Mutations in a minibinder against RuvC

The target was the crossover junction endodeoxyribonuclease RuvC from the Parcubacteria group. Its site was a largely helical surface that also included loop and strand residues.

Target sequence: MRYLGIDPGTTLVGYGVLDKQKNALSLVSYGCLDLPKTKKQNERLFYIKKRLKELLEKYRPDFVSMEKIFFQKNAKTVIEVAQAQGVIIAECESLGLPVCMFTPLEVKVAATGYGRAEKKQVQQMVKMILKMAEIPRPDDAADALALAICLAQTSMSLKK

Starting minibinder, 75 residues: MTVKEKILDYLRDQLQIKKNHKMFAEFDLEVVREKRGEYSEEEFKEEMEEYRGLADANANAIAFLERLIKEVEAL

This is the structural model for those sequences.
Amino acid sequence: MRYLGIDPGTTLVGYGVLDKQKNALSLVSYGCLDLPKTKKQNERLFYIKKRLKELLEKYRPDFVSMEKIFFQKNAKTVIEVAQAQGVIIAECESLGLPVCMFTPLEVKVAATGYGRAEKKQVQQMVKMILKMAEIPRPDDAADALALAICLAQTSMSLKK
Amino acid sequence: MTVKEKILDYLRDQLQIKKNHKMFAEFDLEVVREKRGEYSEEEFKEEMEEYRGLADANANAIAFLERLIKEVEAL
Repeated sequence: MRYLGIDPGTTLVGYGVLDKQKNALSLVSYGCLDLPKTKKQNERLFYIKKRLKELLEKYRPDFVSMEKIFFQKNAKTVIEVAQAQGVIIAECESLGLPVCMFTPLEVKVAATGYGRAEKKQVQQMVKMILKMAEIPRPDDAADALALAICLAQTSMSLKK
Repeated sequence: MTVKEKILDYLRDQLQIKKNHKMFAEFDLEVVREKRGEYSEEEFKEEMEEYRGLADANANAIAFLERLIKEVEAL
């Protein structure tokens, strides 16, 4: 089974691709979508859709994960992230791909077993689980890998 | 897959998750030891006890899951 995590930030959109065979996770790819520099959110959303389609065609994941919208101090940031999430959900739906949403707490517990883990502890766990030489960068890509790990560790019998 | 095989796959997944969590708690113990000079004596004891407790809890869960897997395999 192949799992895709996507973490749309205000600037970058992180992605992480994992394979699960039996009970072992392996890294396939990670990074950020190649988006043009632009001040127009509508243009940014168009390129998110375009690059996501290319990513989905290349890796052909079985399942997709994203983070649930979390209350933040900056209302503009929340709106822009939600718009990007909406584009991602709609594209996945058009391809019949299930999108699973996780809270920050669910991701922390899945990665570390400890709900009070700091973000850097979660990123360290991503490195250790996937046997990486270094903590993945940038943060958006590391967070996307954590979402993919969370999804891969979720029982699929409970999802259907 | 049979019901038995589905149960075993689930238990083996949980076992691997607990192994990863134990590994992480042990890593955090080493970080605390390496940063000993950043703690008071009391702070150091508290940090070591917390991560040691997490490592022990995961070790106990591993032992339980290993026993349970063997019992299910024998059915």

All structures and changes in binding were computed, not measured. Each variant was made from, and compared with, the template, meaning the best design so far. Mutated residues always belong to the binder, and their contact partners to the target.

The first variant carried F24T in helix 1. The starting design had no reliable pose, so the contacts of F24 were unknown. The variant ranked about the same, still lacked a pose, and was not kept.

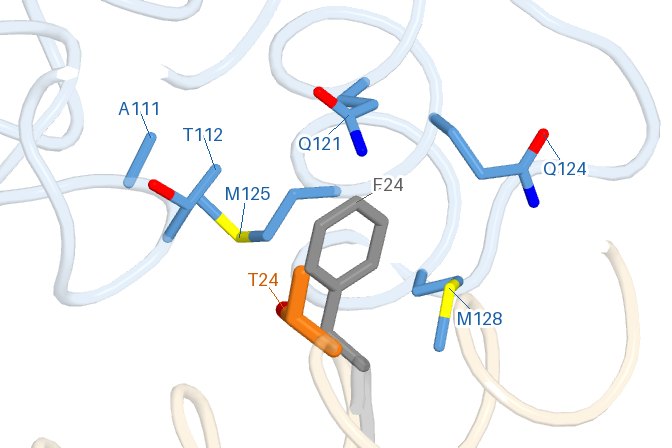
F24T with target A111, T112, Q121, Q124, M125 and M128, the old side chain in gray, the new in orange and target residues in blue. The close-ups each come from a single predicted structure, whose polar contacts are dashed; only those that persist from model to model count as bonds in the text.

D13N, N20L, F24M and F27K changed four helix 1 residues with no known partners. This set ranked worse and was dropped. Neither design could be placed dependably, so contacts offered no explanation.

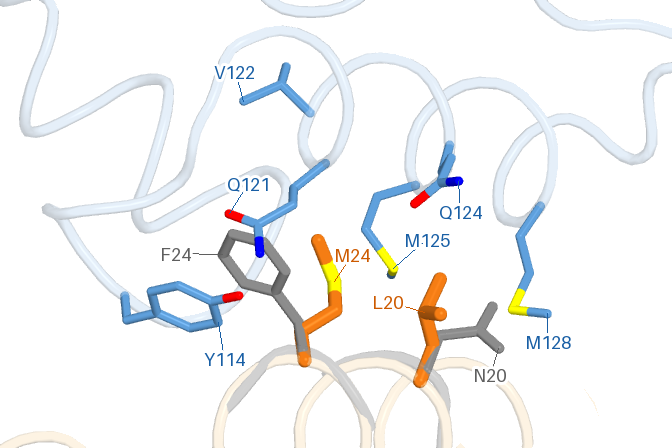
F24M and N20L, the old binder overlaid on the new pose, with target Y114, Q121, Q124, M125 and M128.

Next came I17T and N20L, also at helix 1 positions without assignable contacts. The pair ranked worse, leaving the template unchanged. The pose remained uncertain, and so did the cause.

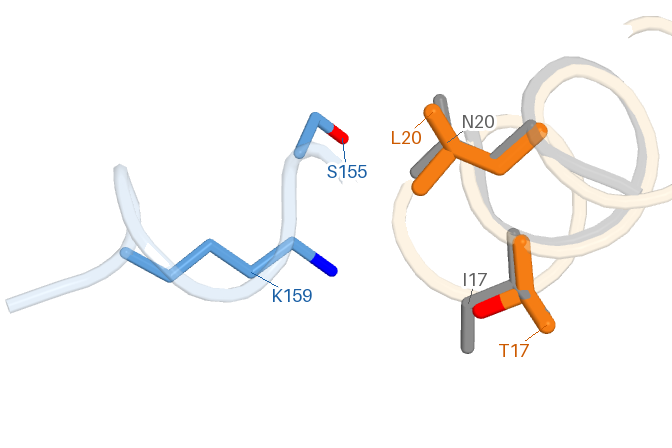
I17T and N20L, the old binder overlaid on the new pose, with target S155 and K159.

E50L and Y51F altered neighbours in helix 2, their contacts likewise unknown. The variant ranked far better and became the template. It had a well-defined pose, with L50 against target Y114 and F51 grazing Y114 and Q121. Leucine probably suited the tyrosine ring better than a charged glutamate did, though the two mutations were not tested separately.

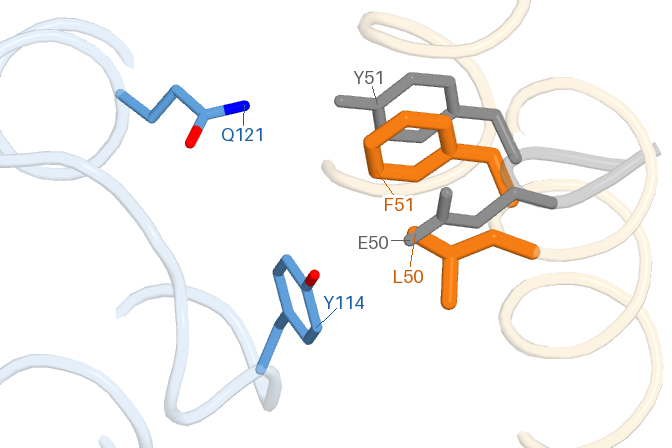
E50L and Y51F with target Y114 and Q121.

R12D was paired with F24Y in helix 1. R12 had brushed target N23, while F24 sat among T112, Y114, Q121 and M125. The result ranked worse and was discarded. D12 still brushed N23, Y24 kept the packing and added a hydrogen bond to Q121, and binder Q16 gained contact with N23. Burying a hydroxyl may have cost more than the bond repaid, but the charge reversal could also have been responsible.

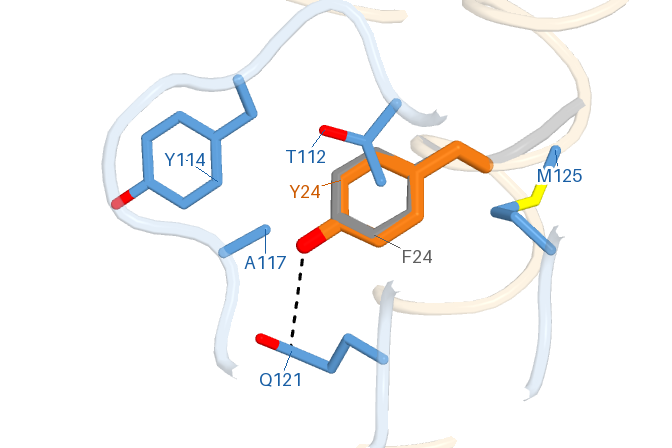
F24Y with target T112, Y114, A117, Q121 and M125.

Another variant combined D13A, F27R, D28S and L50R. D13 had formed a salt bridge with target K20, F27 lay against Q124 and M128, D28 hydrogen-bonded to Q121, and L50 rested on Y114. It ranked far worse, and the template stood. The salt bridge, hydrogen bond and F27 packing all disappeared, while R50 stayed on Y114 but brought positive charge near target R116. Any of these could have contributed.

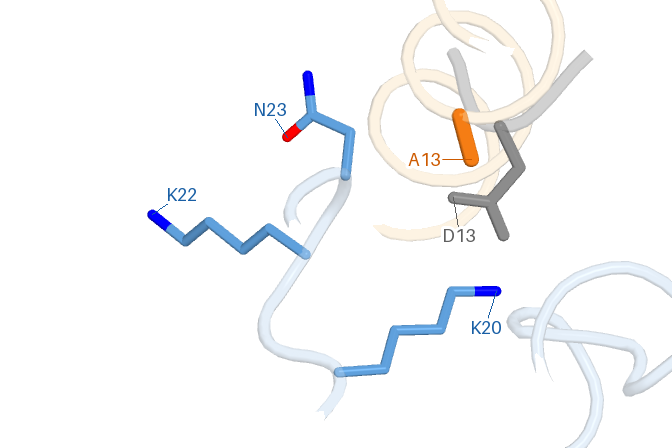
D13A with target K20, K22 and N23.

D28N alone changed the helix 1 aspartate that hydrogen-bonded to target Q121. It ranked far better and was carried forward. N28 bonded to the same partner, so the contacts did not explain the gain. Since the two side chains are similar in size, one plausible reading was that a neutral group cost less to bury here than a negative charge.

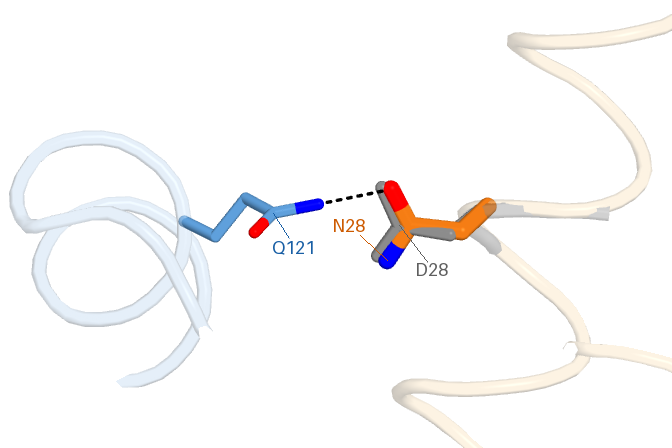
D28N with target Q121.

E30K and L54I involved a helix 1 glutamate with no lasting target contact and a helix 2 leucine lying on target Y114. The ranking hardly moved, and neither was adopted. K30 stayed clear of the target and I54 still met Y114, suggesting that either aliphatic shape could serve.

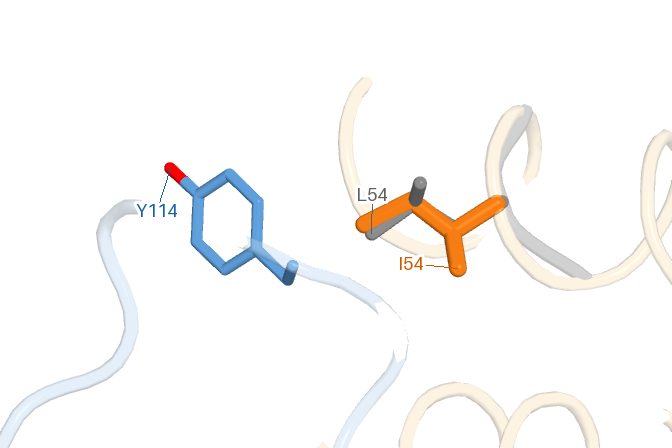
L54I with target Y114.

D9Y replaced a helix 1 aspartate that hydrogen-bonded to target N23 and S157 and also had a backbone hydrogen bond with N23. It ranked about level with the template, which was retained. Y9 kept the backbone bond and leaned on N23 and L158, so new packing apparently offset the lost polar contacts.

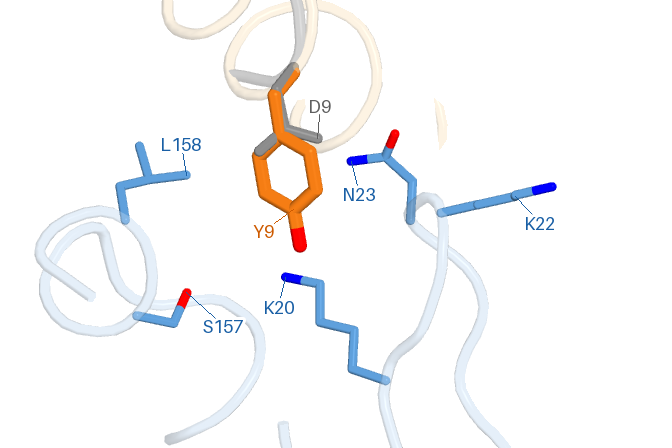
D9Y with target K20, K22, N23, S157 and L158.

D13K, H21L, M23I and L54V came together. D13 had paired with target K20 and hydrogen-bonded to N23. H21 hydrogen-bonded to the target backbone at V109, A110 and G113 and lay against T112 and G113, while M23 touched M128 and L54 touched Y114. The variant ranked far worse and was set aside. It no longer had a trustworthy pose. Possible causes included a lysine facing target K20 and the inability of a leucine side chain to replace histidine's hydrogen bonds.

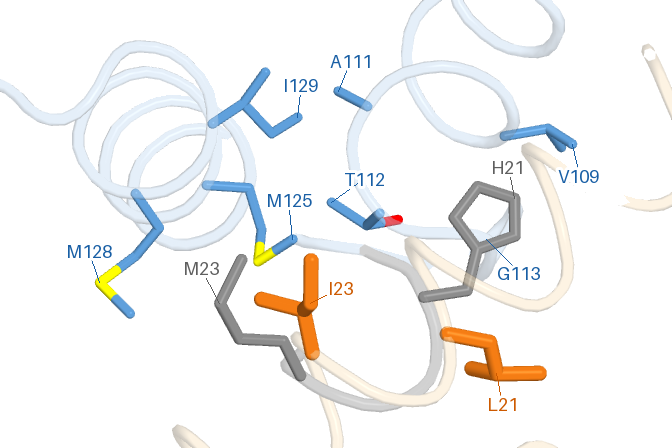
H21L and M23I with target V109, A111, T112, G113, M125, M128 and I129.

D13V and N28D changed, respectively, the partner of target K20 and N23 and the partner of Q121. Ranking far worse, the pair was not kept. V13 only skimmed K20, N23 and Q153, and binder D9 lost its bonds to N23, although D28 still bonded to Q121. Undoing D28N probably accounted for part of the drop, and losing the salt bridge may have added to it.

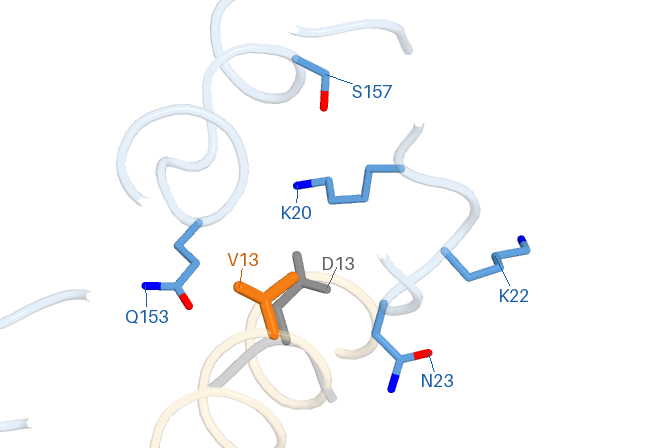
D13V with target K20, K22, N23, Q153 and S157.

Y10T, D13N, I17F and L54V followed. Y10 had rested on target S155 and L158, I17 on Q153 and L54 on Y114, while D13 held K20 and N23. The combination ranked far worse and was dropped. N13 hydrogen-bonded to K20 and the Q153 backbone, and F17 reached A110 as well as Q153. However, T10 only grazed S157, V54 left Y114, and binder D9 lost its bonds to N23. The new contacts seemingly could not replace the lost packing and charge pairing.

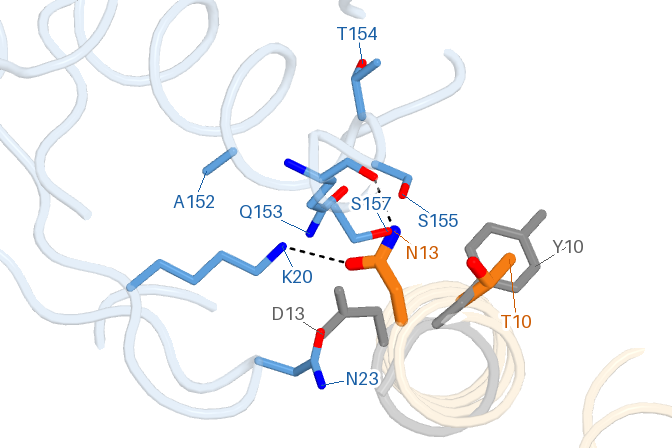
D13N and Y10T with target K20, N23, Q153, S155 and S157.

R12T, N20W, F24A and N28H all lay in helix 1. R12 had touched target N23, N20 touched I129, F24 sat among T112, Y114, Q121 and M125, and N28 bonded to Q121. This variant ranked worse, so the template stayed. T12 and H28 kept their partners, and W20 spread over L25, I129 and Q153, but A24 reached only T112 and M125. Binder F51 gained packing on Y114, while D9 lost a bond to N23 and Y10 left L158. Removing the F24 ring was a plausible cause, though not an isolated one.

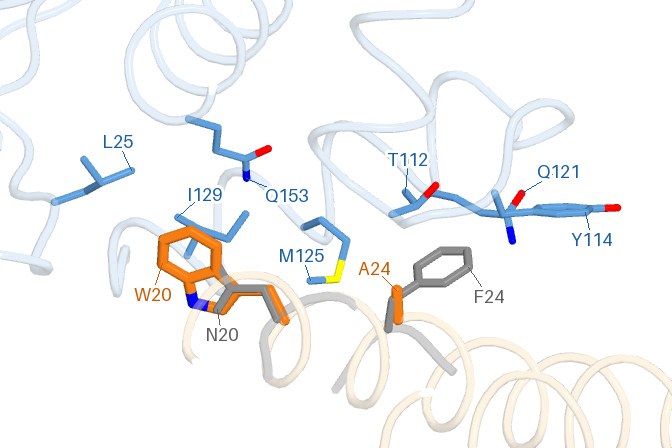
F24A and N20W with target L25, T112, Y114, Q121, M125, I129 and Q153.

F24S changed only the phenylalanine nestled among target T112, Y114, Q121 and M125. It ranked worse and was not adopted. S24 touched T112 and M125 and hydrogen-bonded to the T112 backbone, but lost Y114 and Q121. Binder F51 again met Y114, and Y10 left L158. A small polar group appeared a poor substitute for a large nonpolar ring.

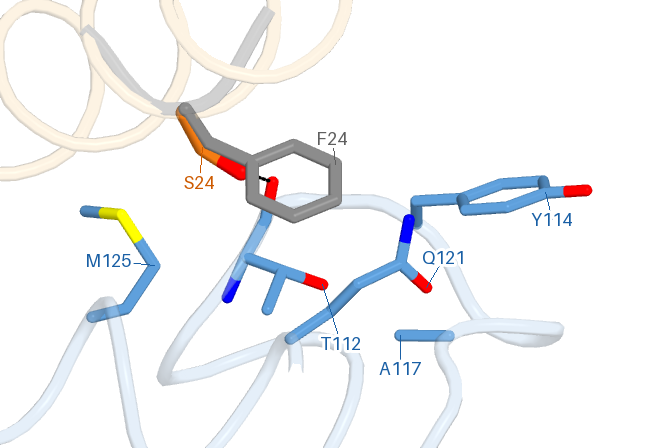
F24S with target T112, Y114, A117, Q121 and M125.

F24H put a different ring among the same target residues. The variant ranked far worse, and F24 remained. H24 bonded to the T112 backbone and lay against T112, Y114 and M125, but not Q121. This suggested that the position needed nonpolar character as well as bulk, although the contacts did not show why histidine fared worse than serine.

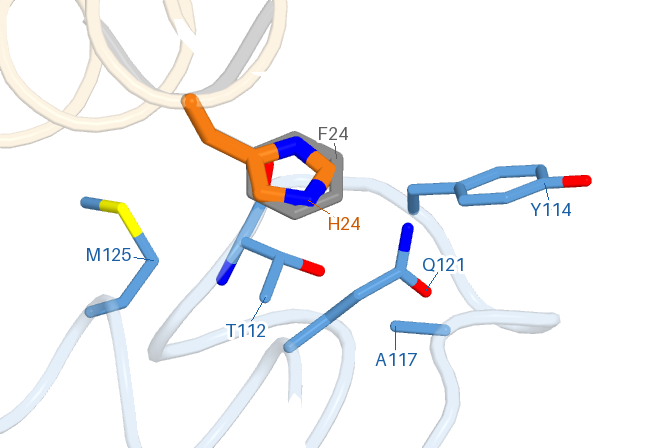
F24H with target T112, Y114, A117, Q121 and M125.

D9Y was then combined with L29M and K35E in helix 1 and E42K in helix 2. Only D9 had steady target partners, N23 and S157. The ranking was essentially unchanged, as was the template. Y9 lay on N23 and kept the backbone bond, while binder Y10 lost L158. The other three stayed off the target, which may explain the small net effect.

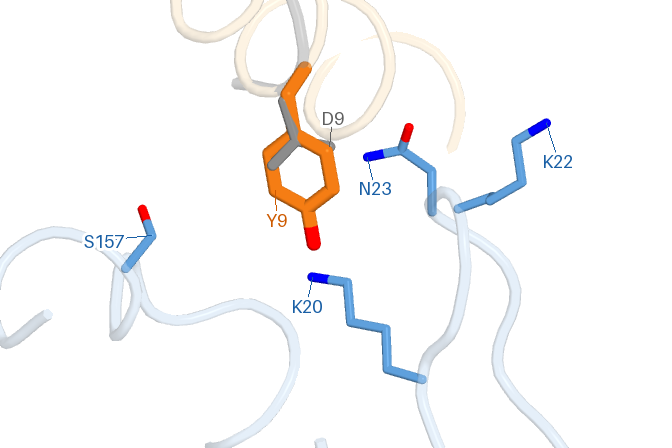
D9Y with target K20, K22, N23 and S157.

N28S, E38K, L50T and D56N spanned both helices. N28 had bonded to target Q121 and L50 rested on Y114, while E38 and D56 had no stable contacts. This set ranked about the same and was not carried forward. S28 only brushed Q121, and both T50 and binder F51 packed against Y114. Avoiding negative charge at position 28 therefore seemed more important than the hydrogen bond, though the other mutations could have compensated.

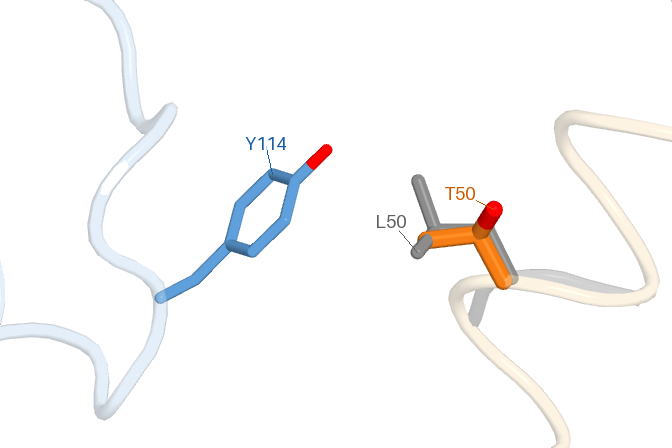
L50T with target Y114.

D9Y, Q16V and A25G in helix 1 were joined by F51Y in helix 2. D9 had bonded to target N23 and S157, Q16 grazed N23, A25 had no steady partner, and F51 grazed Q121. The variant ranked better and became the template. Y9 packed against N23 and kept the backbone bond, V16 and G25 gained no contacts, and Y51 hydrogen-bonded to Q121. That bond was a plausible contributor, since D9Y alone had been neutral, but none of the four could be credited individually.

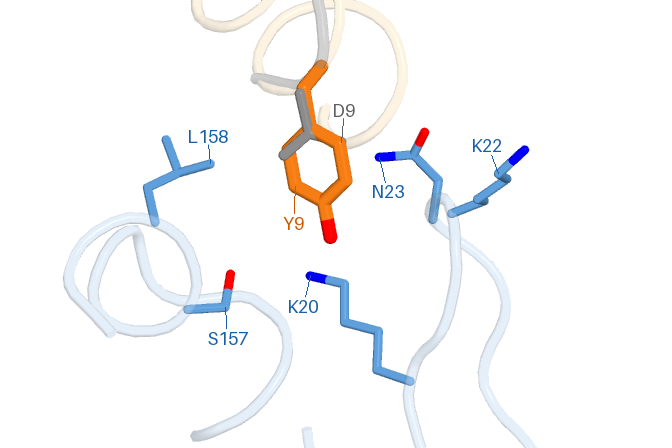
D9Y with target K20, K22, N23, S157 and L158.

This last template was the best design overall and ranked far better than the start. It carried D9Y, Q16V, A25G, D28N and E50L, with position 51 back to its original tyrosine.

Final sequence: MTVKEKILYYLRDQLVIKKNHKMFGEFNLEVVREKRGEYSEEEFKEEMELYRGLADANANAIAFLERLIKEVEAL

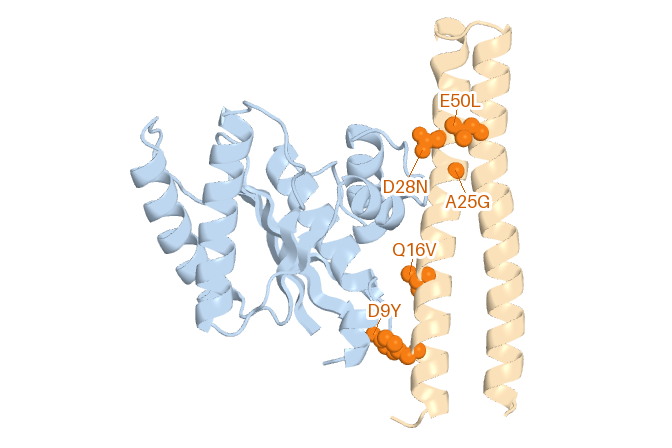
The final complex, target in pale blue and binder in pale orange, with side chains that differ from the start as orange spheres.

The predictions favored an interface carried mainly by helix 1. At its centre they preferred phenylalanine at binder position 24, against target T112, Y114, Q121 and M125, with nonpolar M23 and F27 covering target M128. Aspartate at 13 paired with target K20, and histidine at 21 bonded to the target backbone, although positions 13, 21, 23 and 27 were only ever mutated alongside others. Position 28, beside target Q121, favored neutral asparagine over aspartate. On helix 2, the best design used leucines at 50 and 54 against target Y114 and a tyrosine at 51 to bond with Q121. Position 9 accepted aspartate or tyrosine.

The predictions argued against small or polar side chains at 24, negative charge at 28 and, less directly, giving up the salt bridge at 13. At position 24, no added hydrogen bond came with stronger predicted binding than the plain phenyl ring gave.